# Side-chain requirements of a minibinder against an LpdD-like protein

Target, an LpdD-like chaperone-like domain-containing protein from Bacillota: MIKNLFFAAGEGKHRVQLQATLTGEGIIISLFGGEKPHVGAVVLSIPRPSLADPGRLSCTSTVVPRLGHKDDEIAKPLAEELAKASGQPVVVVAGLHVERAQAEDINLLVENSRQAMQQLLNNLKSYLKINANFR

Starting design, a 73-residue minibinder: GEEELEEYYQQALKTYRLVLRLAETMYESMLEAGNGNPEVKEFAEEIREAMKIAAERQFQKMLQEALEDLEEQ

Modelled complex:
Amino acid sequence: MIKNLFFAAGEGKHRVQLQATLTGEGIIISLFGGEKPHVGAVVLSIPRPSLADPGRLSCTSTVVPRLGHKDDEIAKPLAEELAKASGQPVVVVAGLHVERAQAEDINLLVENSRQAMQQLLNNLKSYLKINANFR
Amino acid sequence: GEEELEEYYQQALKTYRLVLRLAETMYESMLEAGNGNPEVKEFAEEIREAMKIAAERQFQKMLQEALEDLEEQ
Repeated sequence: MIKNLFFAAGEGKHRVQLQATLTGEGIIISLFGGEKPHVGAVVLSIPRPSLADPGRLSCTSTVVPRLGHKDDEIAKPLAEELAKASGQPVVVVAGLHVERAQAEDINLLVENSRQAMQQLLNNLKSYLKINANFR
Repeated sequence: GEEELEEYYQQALKTYRLVLRLAETMYESMLEAGNGNPEVKEFAEEIREAMKIAAERQFQKMLQEALEDLEEQ
């Protein structure tokens, strides 16, 4: 059974919304915010056993940039963290845009994206248990 | 060994197929939410295509990694 969770952080034109779709075998993240929604990047992160330390997970990530370099820079670390924490493949679709963005605007989008993801990560095990029980 | 390589290939293929399913799942969900809006459909198609490209590139990476491991043995 597919489960959708919604998180948000920030205000106004810097508000970021994160939708997590839990499928039981993979996680889709929609990360959108700013003034004009669009697809700026897609990041796929696949967890893998670490060759150097078999008791730990690492991951392999692939980035497909569509627009703005900054969307993939924001999305990739979040996708990797979630993939390692969940043990599942993660796809992040990111579209974060502020017109004529200054460095401060970018920093706020980065911080708000991290805060939205942290809300998911804080209770991740519980959310995954709920999704599995819906089978 | 050859058994480890086969298992790795099967896992890579399973992952590839999974991501294709995730792409279709998101596409269908967006179409349903969009209720015939052509801008939503175009947006959903763009996302699905990007996810498929990501899946193909990831699969190729995993195959290349497996070939490099075989050459080192």

The site was a largely hydrophobic surface formed by target strands carrying Ile28, Val42, Leu44, Ile46, Val64, Val91 and Val93. It also included the target's Pro37–Val39 loop and its polar residues Glu25, Arg48, Thr60, Thr62 and Arg66. The binder lay across this surface with two helices.

All structures and outcomes described here were computed, and none was tested experimentally. Each step was made on, and compared with, the best design so far, called the reference.

## The two helices against the target strands

In step 1, Leu22Ser decreased predicted affinity. Leu22, on helix 1, had rested against target Thr23, Gly26 and Ile28, whereas serine reached only Ile28. Neighbouring contacts also shifted, with binder Met26 leaving target Ile28. The small polar side chain probably left this patch poorly covered.

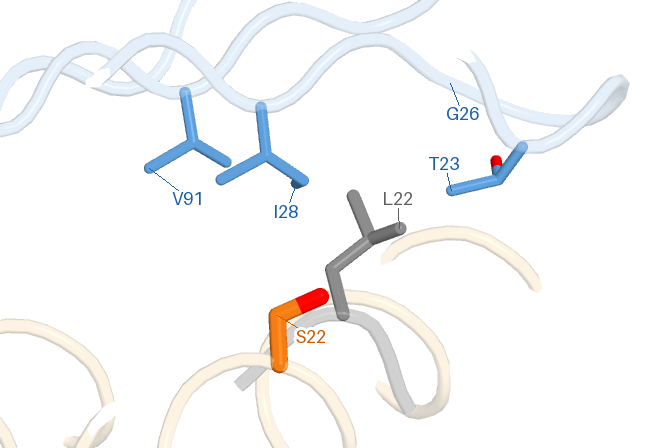
Leu22Ser, with the old side chain in gray, the new one in orange, and target Thr23, Gly26, Ile28 and Val91 in blue. The close-ups each come from a single predicted structure, whose polar contacts are dashed; the text goes by what most predictions agree on, which may be fewer bonds.

Step 2, Leu18Val/Ala54Pro, was predicted to bind worse. Val18 kept the contact with target Glu25 but lost Pro89. On helix 2, Ala54 had touched target Leu44, and proline added Val42, Thr62 and Val64. Proline's disruption of helical hydrogen bonding may have outweighed this wider contact, although the substitutions were not tested separately.

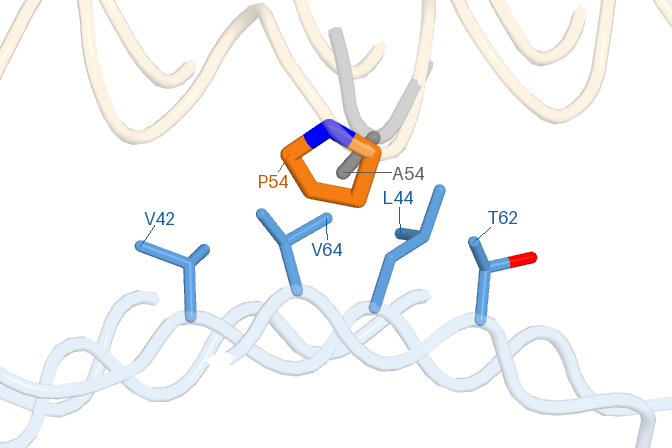
Ala54Pro beside target Val42, Leu44, Thr62 and Val64.

With Phe43Lys/Ala55His in step 3, predicted affinity fell sharply. Phe43, on helix 2, had nestled against target Phe32, His38 and Val39, while lysine only grazed Val39. Position 55 stayed at the fringe of target Leu44. Replacing a nonpolar contact with a charge was a plausible cause, but the bulkier histidine may have contributed.

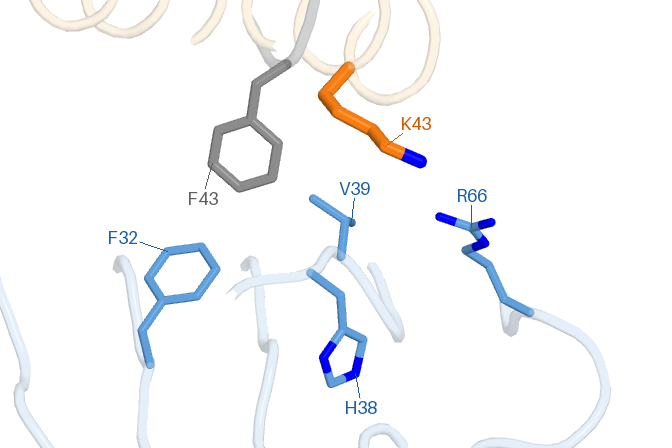
Phe43Lys with target Phe32, His38, Val39 and Arg66.

Glu68Asp, in step 4, left predicted affinity essentially unchanged. Neither side chain made a lasting target contact from this position near the end of helix 2, and the negative charge was conserved. The starting design remained the reference.

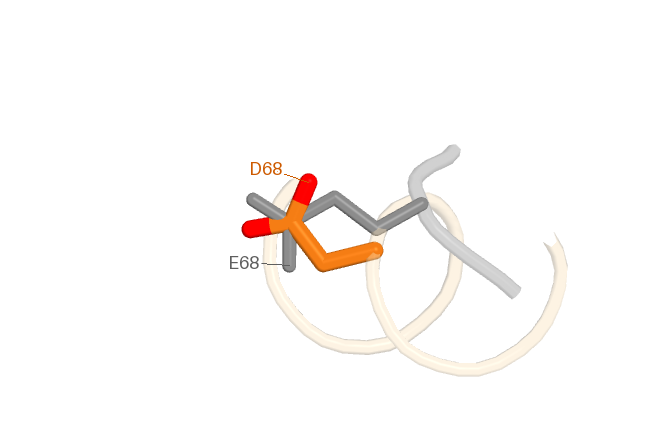
Glu68Asp, with the old binder laid onto the new pose and no target residue close enough to draw.

Step 5 introduced Leu22Lys, and the design was predicted to bind far worse. The complex could not be modelled reliably, so no lysine contacts could be assigned. A charged group was presumably ill suited to the space that leucine had filled against target Thr23, Gly26 and Ile28.

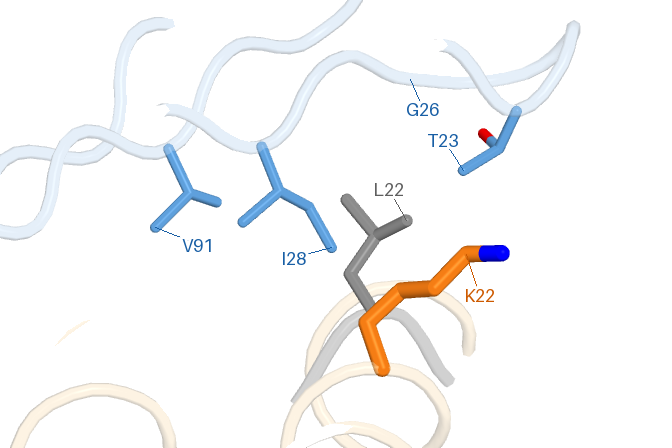
Leu22Lys near target Thr23, Gly26, Ile28 and Val91.

## Helix 2 at the target's Thr62 strand and His38 loop

In step 6, Gln58Leu/Glu65Tyr lowered predicted affinity. Gln58 had lain against target Leu44, Ile46, Thr60 and Thr62, hydrogen bonding to the Thr60 backbone and to Thr62. Leucine preserved most of the packing but could not form those bonds. Tyr65 gave up the salt bridge to target Arg48 and merely brushed Thr60. Either polar loss could have accounted for the decrease.

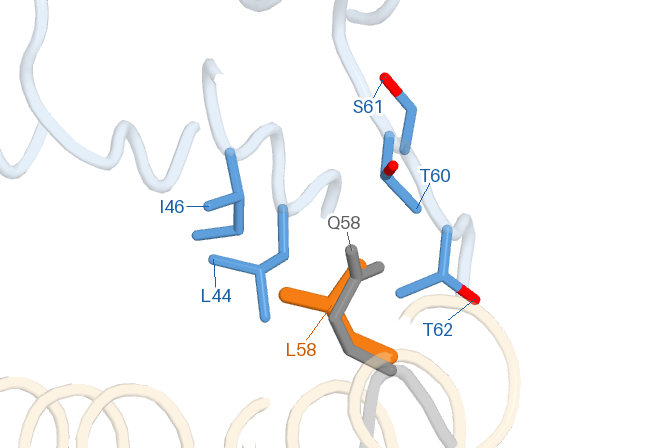
Gln58Leu with target Leu44, Ile46, Thr60, Ser61 and Thr62.

Phe43Met, in step 7, increased predicted affinity and was carried into the reference. Methionine kept the contacts with target His38 and Val39 and exchanged Phe32 for Pro37. A flexible nonpolar chain may have followed this loop more closely than the rigid ring, while supplying a hydrophobic tip that lysine had lacked.

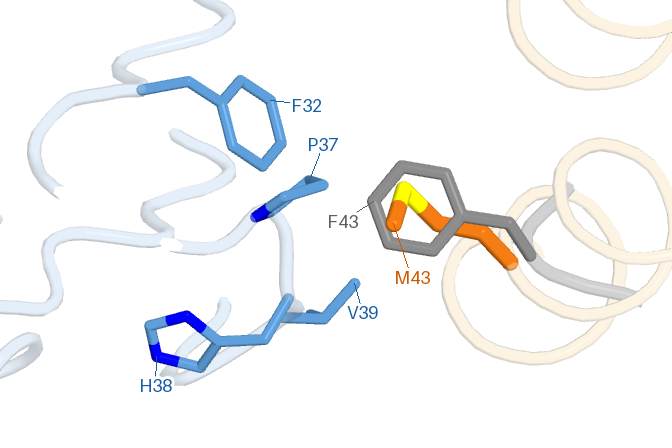
Phe43Met beside target Phe32, Pro37, His38 and Val39.

Step 8, Ala55Gln/Gln58Trp, gave a large decrease in predicted affinity. Tryptophan covered the same target residues as Gln58 but lost its hydrogen bonds to target Thr60 and Thr62, and Gln55 made only marginal contact with target Leu44. As in step 6, the result suggested a role for the Gln58 amide. Enlarging Ala55 had also accompanied the large loss in step 3, however, so neither substitution could be singled out.

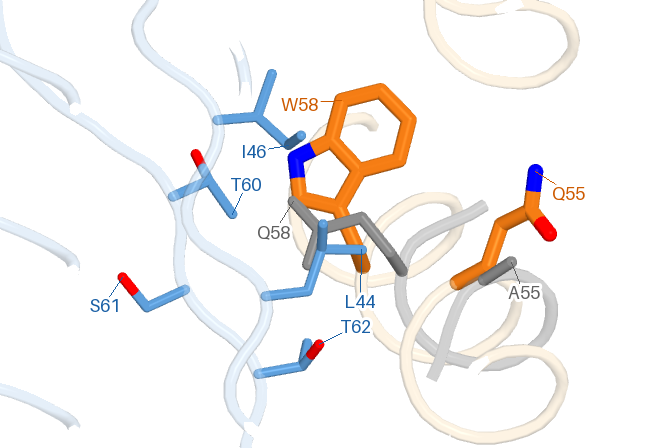
Gln58Trp and Ala55Gln with target Leu44, Ile46, Thr60, Ser61 and Thr62.

## Around target Glu25, Ile28 and Val39

In step 9, Leu22Met was predicted to bind about as well as the reference and was not retained. Methionine stayed on target Ile28, left Thr23, and reached Gly26, Ile27 and Val91. The patch appeared to accept a different shape, provided the side chain was nonpolar and similar in size.

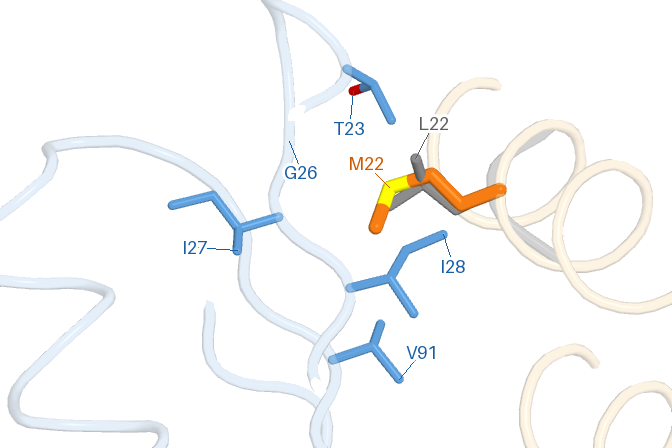
Leu22Met among target Thr23, Gly26, Ile27, Ile28 and Val91.

Arg21Ile, in step 10, reduced predicted affinity. Arg21 had formed a salt bridge from helix 1 to target Glu25, whereas isoleucine found no stable partner. No other contact changed, which pointed to the lost charge pair as the cause.

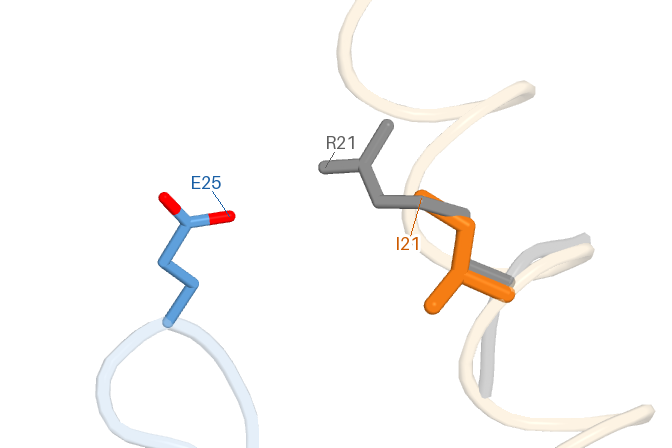
Arg21Ile and target Glu25.

Step 11 combined Leu18Thr/Ile47Glu, and predicted affinity decreased. Thr18 remained beside target Glu25 but no longer reached Pro89. Glu47, on helix 2, kept isoleucine's contacts with target Val39 and Val93 and added a hydrogen bond to the Gly40 backbone. That bond may not have repaid the cost of withdrawing a carboxylate from water to sit between valines, though Thr18 could have shared responsibility.

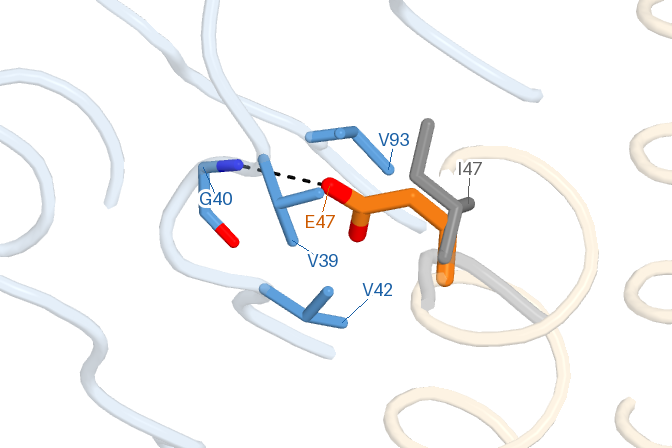
Ile47Glu with target Val39, Gly40, Val42 and Val93.

With Leu22Glu in step 12, the design was predicted to bind worse. Glutamate still touched target Thr23 and Ile28, but the surrounding interface rearranged: among other changes, binder Leu18 lost target Pro89 and binder Met26 lost target Ile28. Together with the serine and lysine results, this suggested that position 22 needed hydrophobic character as well as reach.

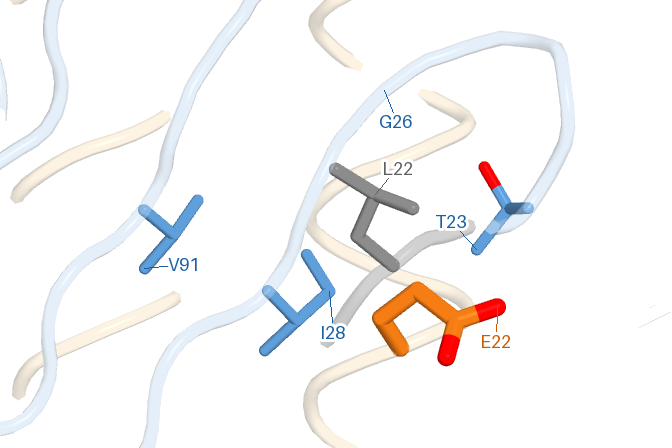
Leu22Glu near target Thr23, Gly26, Ile28 and Val91.

## Helix 2 over target Val42

In step 13, Ala50Leu raised predicted affinity and joined Met43 in the reference. Like alanine, leucine contacted target Val42, while farther along the helix binder Glu65 lost its salt bridge to target Arg48. The contacts alone did not explain the gain, but the larger side chain may have buried this valine-rich surface more completely.

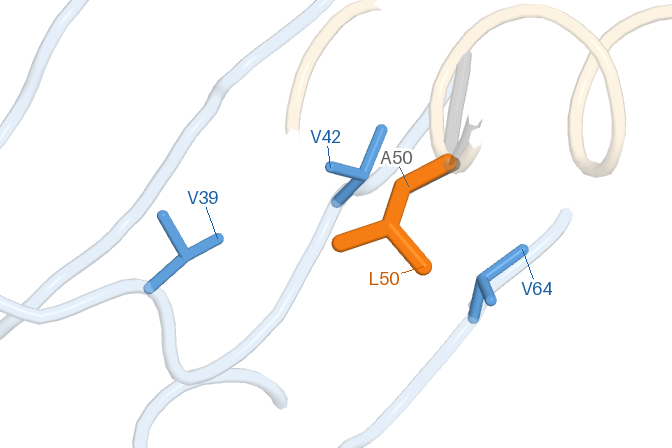
Ala50Leu beside target Val39, Val42 and Val64.

## The helix 1 face and the margins of the interface

Step 14 applied Leu22Met to the updated reference, with no appreciable change in predicted affinity. Methionine kept target Gly26 and Ile28 and traded Thr23 for Val91. The two side chains again seemed interchangeable, and leucine stayed.

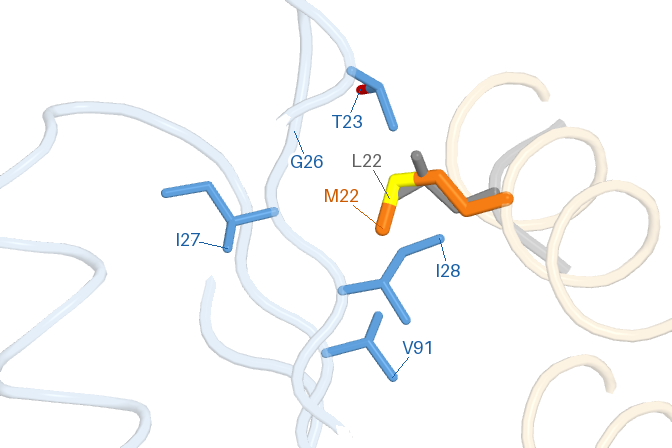
Leu22Met with target Thr23, Gly26, Ile27, Ile28 and Val91.

Leu22Met/Glu32Lys, in step 15, was predicted to bind much like the reference and was not adopted. Met22 made the same contacts as in step 14. Position 32, farther along helix 1, engaged the target with neither charge, which probably explained why the reversal was tolerated.

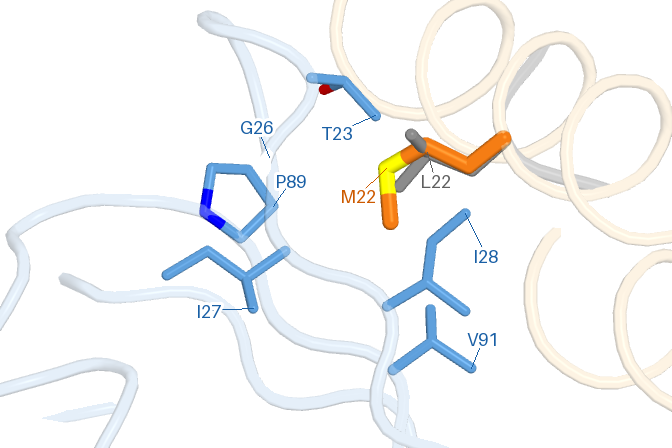
Leu22Met near target Thr23, Gly26, Ile27, Ile28, Pro89 and Val91.

In step 16, Ser29Leu left predicted affinity about level. Serine had made no persistent contact, and leucine reached target Thr21, but binder Met26 lost touch with target Val93. The gain and loss may have cancelled, and Ser29 was kept.

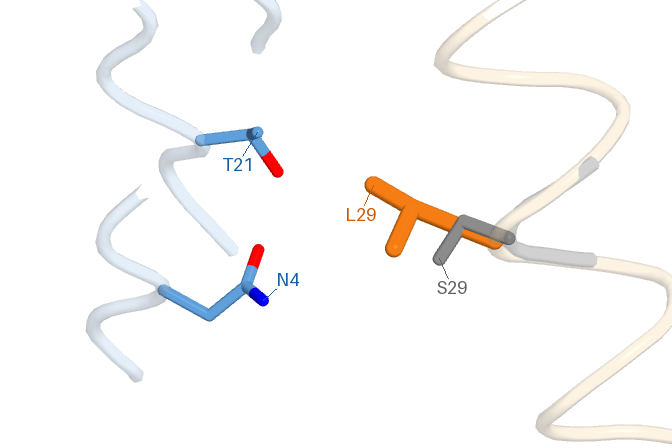
Ser29Leu beside target Asn4 and Thr21.

Step 17, Leu18Ala, had little effect on predicted affinity and was not carried forward. Alanine held the contact with target Glu25 and lost Pro89, while binder Glu65 regained its salt bridge to target Arg48. Losing the Pro89 contact was therefore unlikely to explain steps 2 and 11 by itself. The accompanying substitutions were likelier causes, although valine and threonine also suit helices less well than alanine.

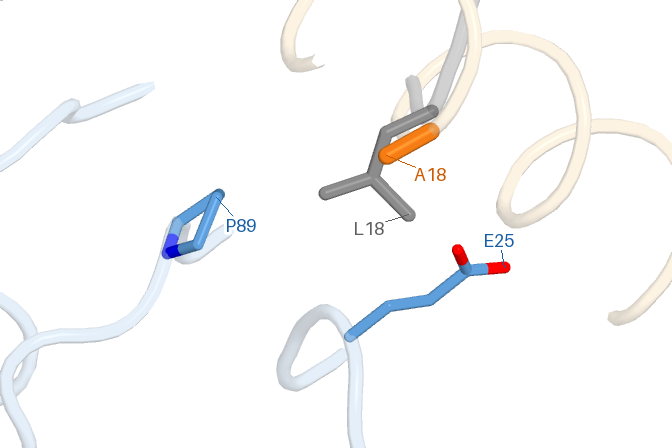
Leu18Ala with target Glu25 and Pro89.

With Arg21Lys/Ile53Val in step 18, predicted affinity held steady and the reference was unchanged. Lysine preserved the salt bridge to target Glu25, and Val53, on helix 2, still met target Val64. Set against Arg21Ile, this suggested that positive charge mattered more at position 21 than the particular residue.

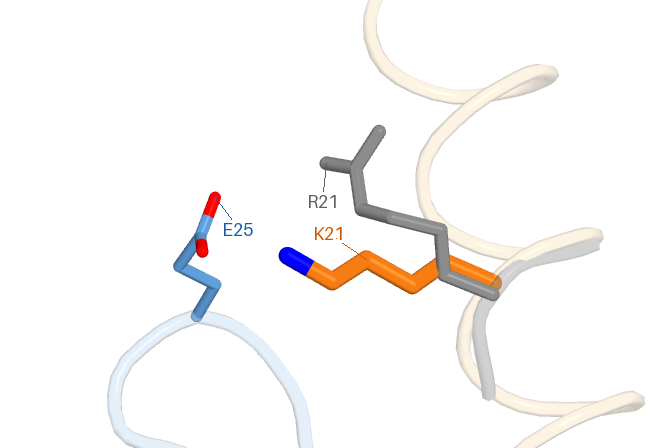
Arg21Lys and target Glu25.

In step 19, Thr25Ile/Gln60Pro was predicted to bind better and became the reference. Binder Thr25 had touched target Ile28, and isoleucine extended this nonpolar contact to target Ile2. Binder position 60 had no consistent partner before or after, but nearby Glu65 settled against target Arg48 and Thr60, restoring its salt bridge. The added hydrophobic contact was the more direct explanation, yet proline might have adjusted the end of helix 2, and the effects were not separated.

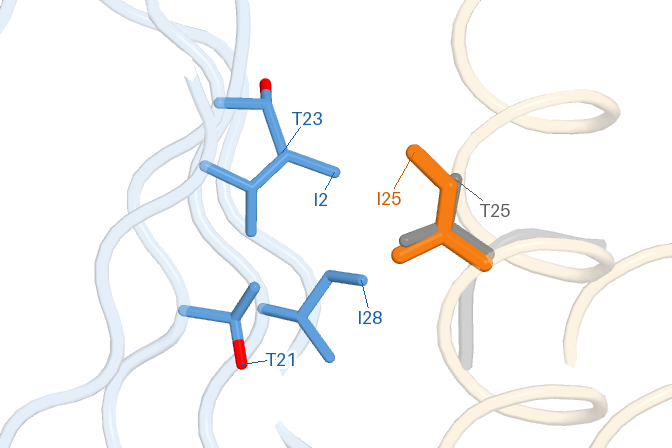
Thr25Ile among target Ile2, Thr21, Thr23 and Ile28.

## The complete interface

The best design carried Thr25Ile/Phe43Met/Ala50Leu/Gln60Pro. It was predicted to bind far better than the starting design, and its interface was modelled with confidence.

Final design: GEEELEEYYQQALKTYRLVLRLAEIMYESMLEAGNGNPEVKEMAEEIRELMKIAAERQFPKMLQEALEDLEEQ

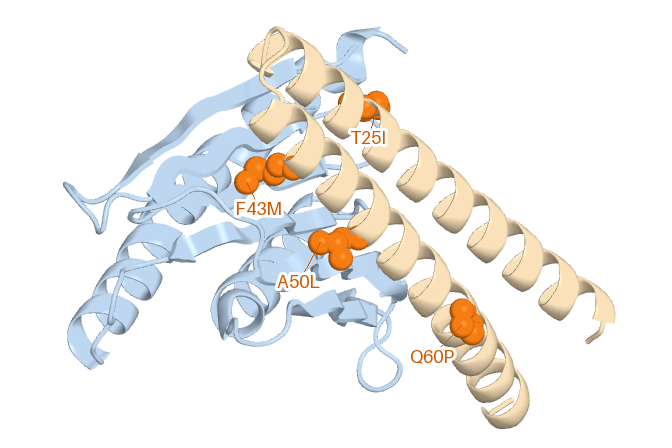
The whole final complex, with the target in pale blue, the binder in pale orange, and side chains that differ from the start as orange spheres.

The predictions favored a broad nonpolar face over the target strands. On helix 1, this meant leucine or methionine at position 22 against target Ile28, supported by binder Val19 and Met26 and possibly by isoleucine at 25. On helix 2, methionine was preferred to phenylalanine at 43 against the target's Pro37–Val39 loop, and leucine to alanine at 50 over target Val42. Binder Ile47, Met51 and Ala54 filled out this face.

The favored designs also matched the target's polar groups. They placed arginine or lysine at position 21 opposite target Glu25, and kept glutamine at 58 to hydrogen bond with target Thr60 and Thr62, although the evidence for glutamine came only from paired substitutions. In the final model, binder Glu46 paired with target Arg66, and binder Glu65 and Asp69 with target Arg48. Binder positions 29, 32, 53 and 68 tolerated the changes tried, as position 18 did alanine.

The predictions disfavored a small polar or charged residue at binder position 22 and loss of the positive charge at 21. With less certainty, because these changes came in pairs, they also argued against lysine at 43, glutamate at 47, proline at 54, larger residues at 55 and hydrophobic replacements for Gln58.